# Sequence changes in a minibinder against a Crp/Fnr regulator

The target is a Crp/Fnr family transcriptional regulator from Thiotrichaceae.

Target sequence: MTQETPMLPGMPQSTGSAEEKRLRKLYRDMSSNDQATLLRFAEFLAGSPTPESEPMTEFPTPEAIPRPEQENVVKAIKRLTATYPMIPRERLLNETSSLMTAHVIHGKSATVVIDELEVMFAQHYTTLKTEFEQKA

Starting binder: GRAEFERRLPALARKALGQVHLLLADLSADNLPEDSRMSPWERDILGGVFDRFAAAVEPEYRPTVRRAWRALRRRLEREGRERARRAAQ

The two are predicted to dock like this:
């Protein structure tokens, strides 16, 4: 009676991120039905149009949302997020949290922080647009 | 107790907790959004602010700061829902 389960051939060594190693272990421990379901979901996500090869797509322009005369930092973050939906949120998280920390914890005025938020969002937009246009 | 904890917090940290409270309350003071609660994105941003704040206090106070932040957030979210209901009438 064989007492060993063969290793899955072709599985890469787990030298990537901790998340990749965890995903591999979870996959191995799933039933065949759950493995198939995970693969279909992964194929759906990987085939999502975020990395779609569309040869002549224009880069999106910011939404025209006017800055209100009175605004706190949270409202400004909501407005700027809506103004620049093309910027991935994960690129903004640390910098947005840092600027809000400057306001909340270190007492920087809301007006100054909102101005800095606008510059930061615009810089990310310009970088993404330039990268898109250089690859077009 | 609580009064003793607040005397031990650095003055900046006490001010920062008050400012977070005021900013969260302002979310519910705006007119009738469909949902006056924080979006998941806004929650993540404020979580980052809290993490930086917790890192700035003495380590023995970090669990108390985290509990206080969670309680404050829950209260503000409840108050925001109540204000949204009154404004919808």
């Amino acid at each position: 009676m064989t007492q060993e389960t063969p290793m899955l051939p072709g599985m890469p060594q787990s030298t990537g991120s901790a998340e990749e190693k965890r995903l591999r272990k979870l996959y191995r421990d799933m039933s065949s039905n759950d493995q198939a379901t995970l693969l279909r979901f992964a194929e759906f996500l990987a085939g999502s149009p975020t990395p779609e090869s569309e040869p002549m797509t224009e880069f999106p322009t910011p939404e025209a949302i006017p800055r209100p005369e009175q605004e706190n930092v949270v409202k400004a973050i909501k407005r700027l997020t809506a103004t620049y939906p093309m910027i991935p949120r994960e690129r903004l998280l640390n910098e947005t949290s840092s600027l809000m920390t400057a306001h909340v914890i270190h007492g920087k005025s809301a007006t100054v922080v909102i101005d800095e938020l606008e510059v930061m969002f615009a810089q990310h937009y310009t970088t993404l647009k330039t990268e898109f246009e250089q690859k077009a | 107790g609580r009064a003793e904890f607040e005397r031990r917090l650095p003055a900046l940290a006490r001010k920062a907790l008050g400012q977070v409270h005021l900013l969260l309350a302002d979310l519910s003071a705006d007119n009738l959004p469909e949902d006056s609660r924080m979006s998941p994105w806004e929650r993540d941003i404020l979580g980052g602010v809290f993490d930086r704040f917790a890192a700035a206090v003495e380590p023995e106070y970090r669990p108390t700061v985290r509990r206080a932040w969670r309680a404050l957030r829950r209260r503000l979210e409840r108050e925001g829902r109540e204000r949204a209901r009154r404004a919808a009438q």

All structures and effects described here are inferred from computation, not measured.

## D44Q/R52K

What happens when the binder's Asp44 becomes glutamine and Arg52 becomes lysine?

Result: A predicted loss. These swaps remove a negative charge from helix 2 and exchange one basic group for another. Neither version docks reliably, so contacts offer no explanation. The starting binder remains the current lead.

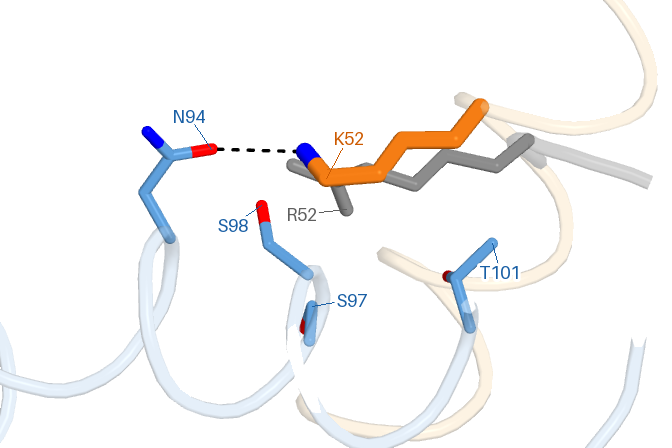
R52K near target Asn94, Ser97, Ser98 and Thr101, with the old side chain gray, the new one orange and target residues blue. Throughout, dashed lines are the polar contacts of just the one model drawn; some don't hold up in repeat predictions, and the text doesn't count them.

## Q19F

Does phenylalanine suit the place of Gln19 in the binder's helix 1?

Result: Predicted affinity decreases. A large nonpolar ring replaces an amide that can form hydrogen bonds, but with placement uncertain for both, the cause is unclear.

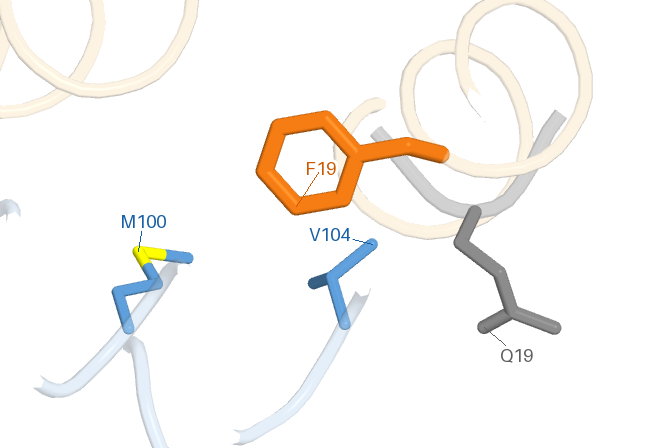
Q19F near target Met100 and Val104, with the old binder overlaid on the new pose.

## F53K

How does the binder respond to lysine in place of Phe53, in helix 2?

Result: The swap is predicted to be damaging. Trading a ring for a flexible, charged chain may cost hydrophobic packing, though there is no dependable pose to show where.

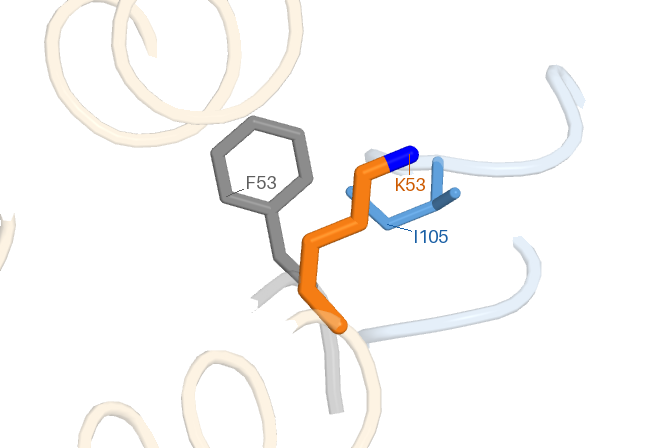
F53K beside target Ile105.

## D30S/E42N/I45V

What follows from changing the binder's loop residue Asp30 along with Glu42 and Ile45 in helix 2?

Result: A predicted loss. Two negative charges disappear and a hydrophobic side chain shortens. Docking stays unresolved, and no single swap can be blamed.

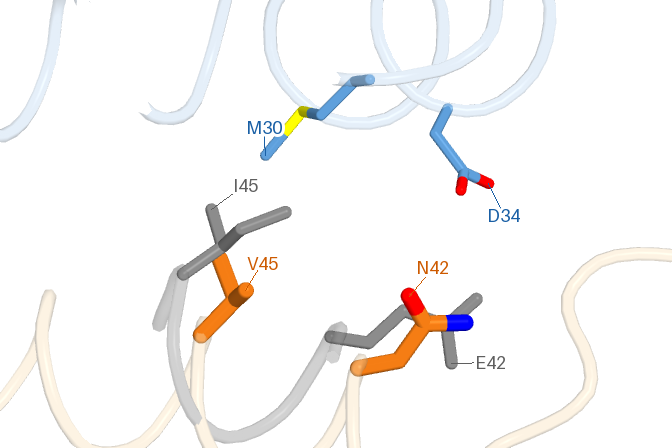
I45V and E42N with target Met30 and Asp34, the old binder overlaid on the new pose.

## Q19R

What does arginine do at binder position 19?

Result: It is predicted to be tolerated, with little change and still no settled pose. Unlike phenylalanine, arginine keeps glutamine's flexible stem and polar tip, which may explain the difference. The current lead keeps Gln19.

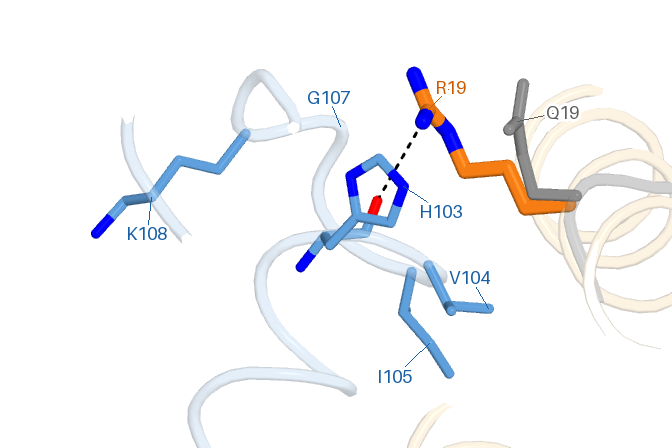
Q19R near target His103, Val104, Ile105, Gly107 and Lys108.

## W41N

How does asparagine compare with Trp41 in the binder's helix 2?

Result: Predicted affinity falls. The small polar residue offers far less surface to bury, a plausible cost, although neither model defines an interface.

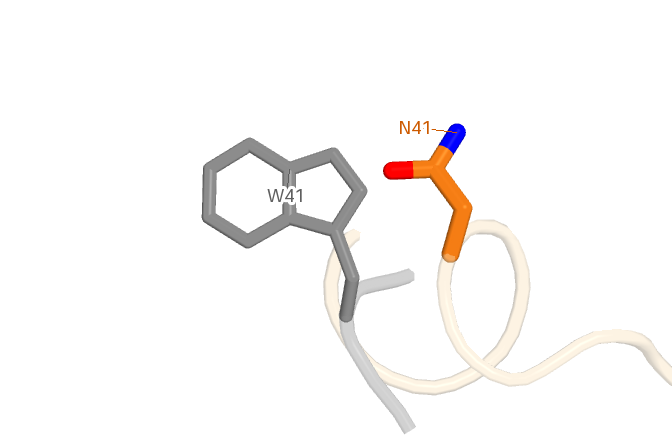
W41N, with the old binder overlaid on the new pose and no target residue close enough to draw.

## V49F

What is the effect of enlarging the binder's Val49 to phenylalanine?

Result: This swap in helix 2 is predicted to be damaging. Both residues are hydrophobic, so size or shape may be responsible, but the poses are too uncertain to establish a clash.

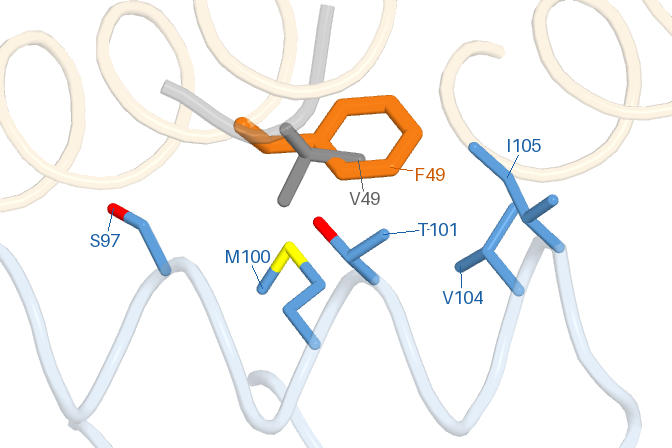
V49F near target Ser97, Met100, Thr101, Val104 and Ile105.

## D44K/L46E

What if the binder's Asp44 becomes lysine and Leu46 becomes glutamate?

Result: Predicted affinity is essentially unchanged. Helix 2 has one charge reversed and another added, yet the binder still finds no definite site. The starting sequence stays the current lead.

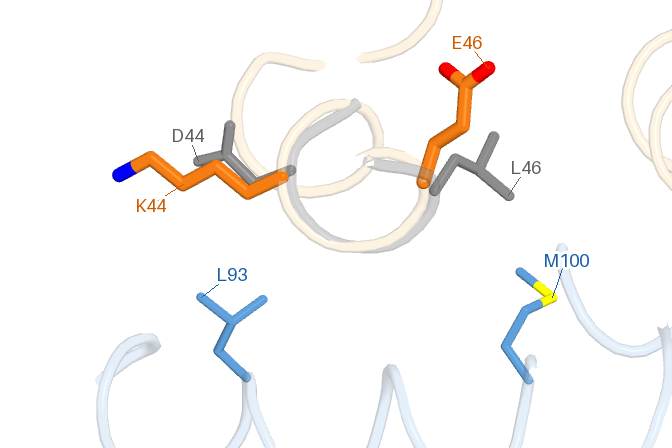
D44K and L46E near target Leu93 and Met100.

## L22E/W41F/E42M

How does the binder fare with glutamate at 22 in helix 1, plus phenylalanine at 41 and methionine at 42 in helix 2?

Result: A predicted gain, and this variant becomes the current lead. A credible pose emerges, with binder Phe41 resting against target Arg89, Leu92 and Leu93. Binder Met42 meets target Val74 and Ile77, while binder Glu22 only grazes target Asn72.

Methionine probably suits that nonpolar patch better than a charged glutamate, and the smaller ring may seat more easily than tryptophan. The three swaps arrive together, so their shares are unknown.

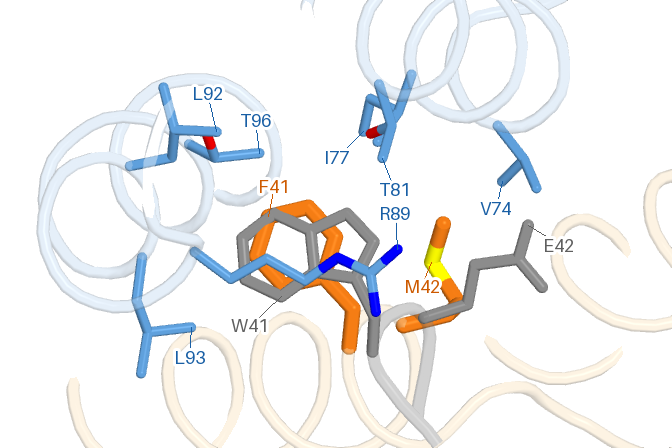
W41F and E42M among target Val74, Ile77, Thr81, Arg89, Leu92, Leu93 and Thr96.

## D44R/I45G

What comes of replacing the binder's Asp44 with arginine and Ile45 with glycine?

Result: A large predicted loss. In the current lead, Asp44 leans on target Leu93. Ile45 packs against target Ile77, Thr96 and Met100, and its backbone hydrogen-bonds to target Ser97. The variant no longer docks convincingly. Glycine removes the packing side chain and may loosen helix 2, though arginine could also contribute.

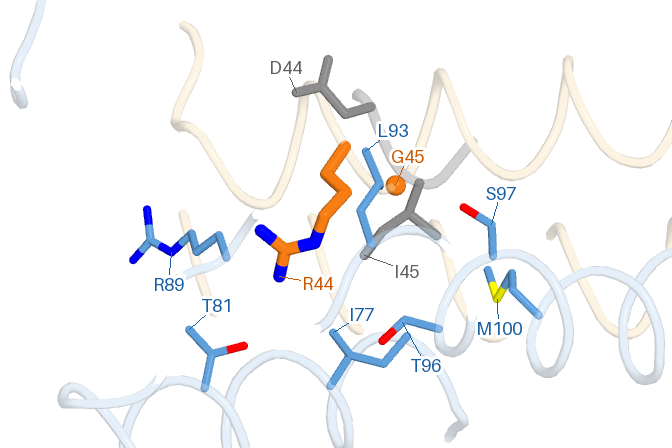
I45G and D44R overlaid on the earlier pose, with target Ile77, Thr81, Arg89, Leu93, Thr96, Ser97 and Met100.

## D44A

What does alanine alone do at binder position 44?

Result: Predicted affinity decreases. Asp44 touches target Leu93, whereas the alanine variant has no reliable placement. Aspartate evidently contributes something in this setting, although that modest contact does not fully explain it.

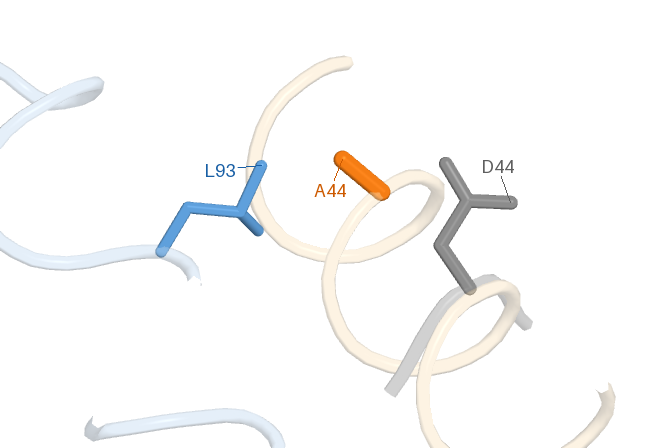
D44A beside target Leu93.

## F41L/I45N/R52E

How do leucine at 41, asparagine at 45 and glutamate at 52 affect the binder?

Result: The combination is predicted to be severely damaging, and the pose becomes uncertain. It removes the Phe41 ring and makes the hydrophobic position 45 polar. It also reverses the charge of Arg52, which hydrogen-bonds to the side chain and backbone of target Asn94 and lies along target Ser97, Ser98 and Thr101. Glutamate cannot donate those bonds, but any of the three swaps could be costly.

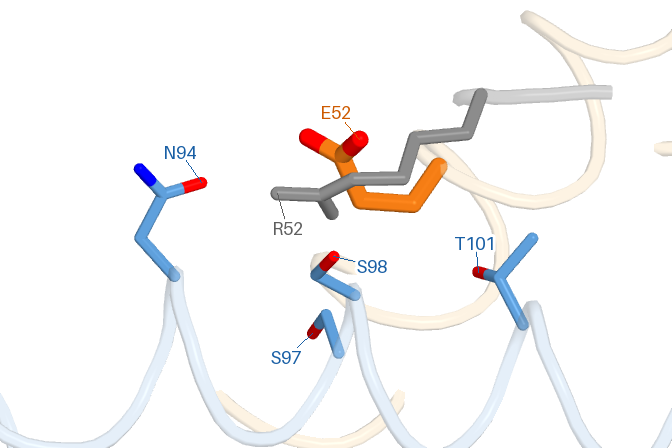
R52E overlaid on the earlier pose, with target Asn94, Ser97, Ser98 and Thr101.

## D26F/F41I

What happens with phenylalanine at binder position 26 and isoleucine at 41?

Result: Predicted affinity drops sharply, and the docking is no longer trustworthy. Asp26, in helix 1, sits against target Lys75, whose charge phenylalanine cannot complement. Branched isoleucine may also imitate poorly the flat Phe41 ring against target Arg89, Leu92 and Leu93. The two effects cannot be separated.

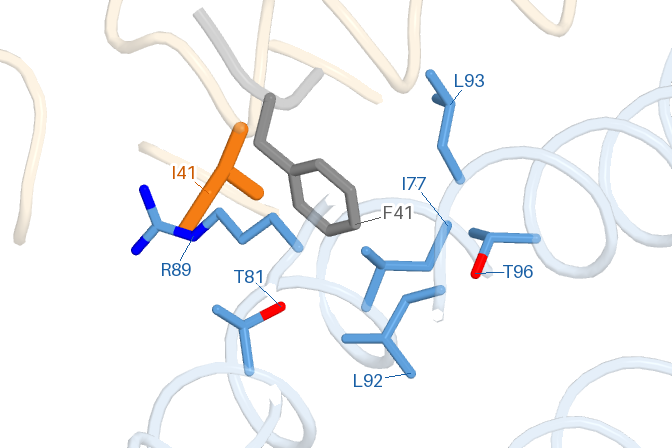
F41I overlaid on the earlier pose, with target Ile77, Thr81, Arg89, Leu92, Leu93 and Thr96.

## S39I/R85E

What changes when the binder's Ser39, in helix 2, becomes isoleucine and Arg85, in helix 3, becomes glutamate?

Result: The pair is predicted to be advantageous and joins the current lead. Neither position consistently touches the target, before or after. Elsewhere, binder Ala16 reaches target Ile105, and binder Met38 gains packing with target Ile77 and Lys78, while binder Met42 loses Ile77. The benefit appears indirect, perhaps through a small shift in how the helices sit.

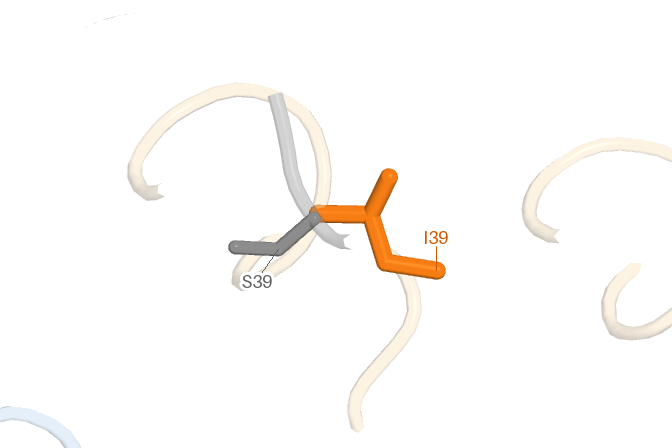
S39I, with no target residue close enough to draw.

## F41A

How does the binder respond when Phe41 alone becomes alanine?

Result: A large predicted loss. The ring now contacts target Thr81, Arg89, Leu92 and Leu93, and without it no dependable pose remains. This single swap points to Phe41 as an anchor, presumably because a methyl group cannot cover the same surface.

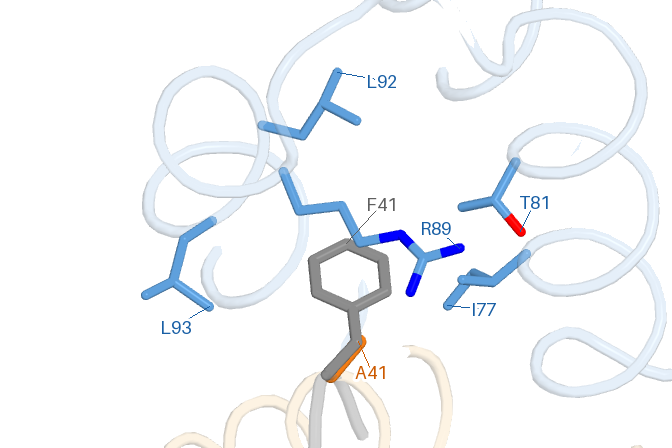
F41A overlaid on the earlier pose, with target Ile77, Thr81, Arg89, Leu92 and Leu93.

## L32V/D35L/F41H

What is the effect of valine at 32, leucine at 35 and histidine at 41, all in the binder's helix 2?

Result: Predicted affinity decreases greatly, leaving the placement unresolved. Beforehand, Leu32 only brushes target Lys78, and Asp35 has no lasting contact. Histidine is smaller and more polar than Phe41, so it may suit the target's Leu92 and Leu93 poorly, though the other swaps may share the cost.

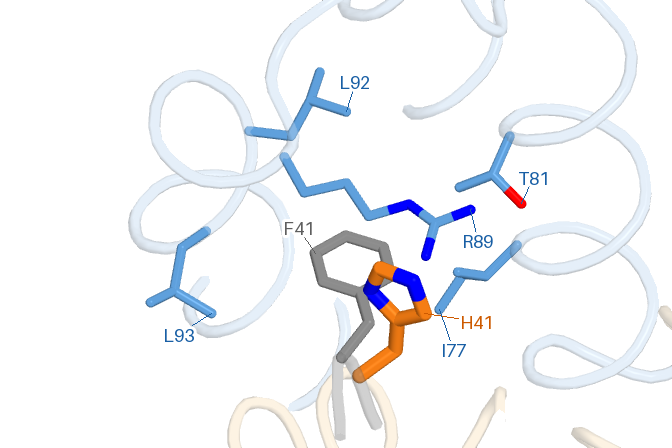
F41H overlaid on the earlier pose, with target Ile77, Thr81, Arg89, Leu92 and Leu93.

## I45Y

How does tyrosine compare with the binder's Ile45?

Result: It is predicted to be highly damaging. Isoleucine nestles against target Leu93, Thr96 and Met100, with its backbone bonded to target Ser97, while the tyrosine variant lacks a stable placement. The long, hydroxyl-tipped ring probably does not fit. Variants carrying valine, glycine or asparagine here also lose, albeit alongside other swaps, suggesting a site particular about shape.

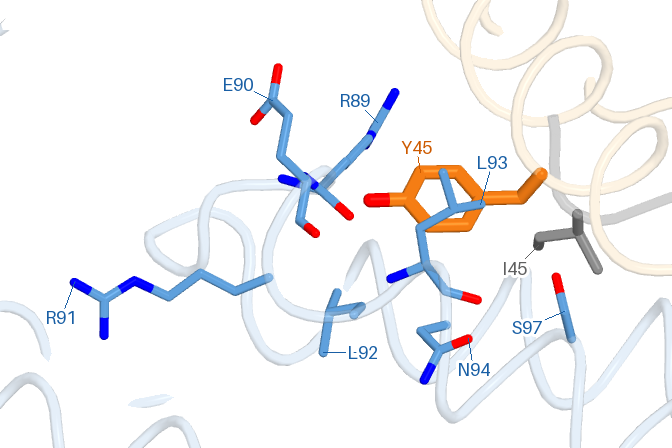
I45Y overlaid on the earlier pose, with target Arg89, Glu90, Arg91, Leu92, Leu93, Asn94 and Ser97.

## A13E

What does glutamate do in place of Ala13 in the binder's helix 1?

Result: A large predicted gain, making this variant the current lead. Neither residue makes a persistent target contact, but the neighbors rearrange. Binder Leu12 takes over from Ala16 against target Ile105, binder Lys15 meets target Val104, and binder Gln19 meets target Val74. Helix 1 seems to engage more fully, although the contacts do not reveal why glutamate brings this about.

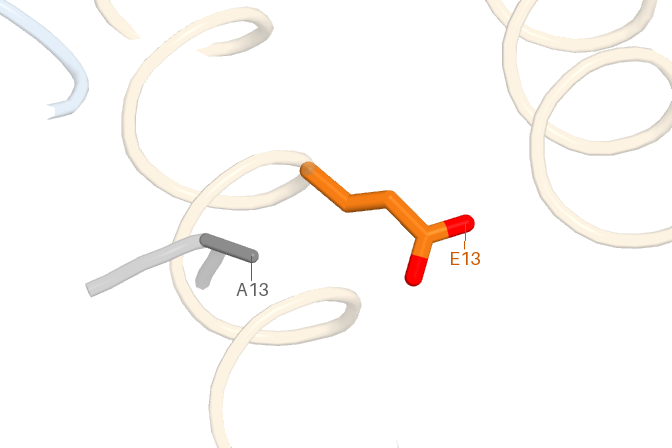
A13E, with the old binder overlaid on the new pose and no target residue close enough to draw.

## The final design

The best design carries A13E/L22E/S39I/W41F/E42M/R85E. It has a confidently modelled interface and is predicted to bind far better than the start.

Final binder: GRAEFERRLPALERKALGQVHELLADLSADNLPEDSRMIPFMRDILGGVFDRFAAAVEPEYRPTVRRAWRALRRRLEREGRERAERAAQ

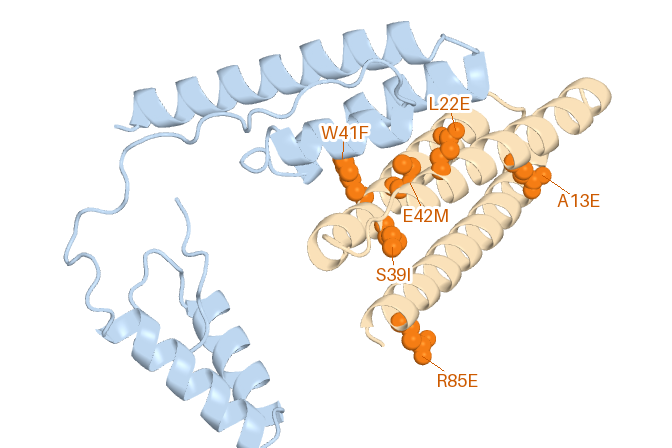
The final complex, with the target pale blue, the binder pale orange and side chains that differ from the start as orange spheres.

## What this target wants

The predictions favor nonpolar side chains of well-matched size along the binder's helix 2. The clearest anchors are Phe41, a ring against target Ile77, Thr81, Arg89 and Leu93, and Ile45, a branched chain against target Ile77, Thr96 and Met100. Binder Met38 and Met42 add packing on target Ile77 and Val74, respectively, while binder Val49 and Phe53 reach target Ile105. From helix 1, Leu12, Lys15, Gln19 and Leu23 cover target Ile105, Val104, Met100 and Val74.

Around this core, the models favor complementary polar groups. Binder Asp26 forms salt bridges with target Lys75 and Lys78, binder Asp35 pairs with Lys78, and binder Arg52 donates hydrogen bonds to target Asn94. None of these three is tested alone. Binder Asp44 is preferred to alanine beside target Leu93.

The predictions argue most strongly against removing the ring at 41 or placing tyrosine at 45. Phenylalanine at 19 or 49 and lysine at 53 are also disfavored, though only in the starting binder with its uncertain pose. Finally, positions outside the interface deserve attention, since Glu13 and the Ile39/Glu85 pair raise predicted affinity without any steady target contact.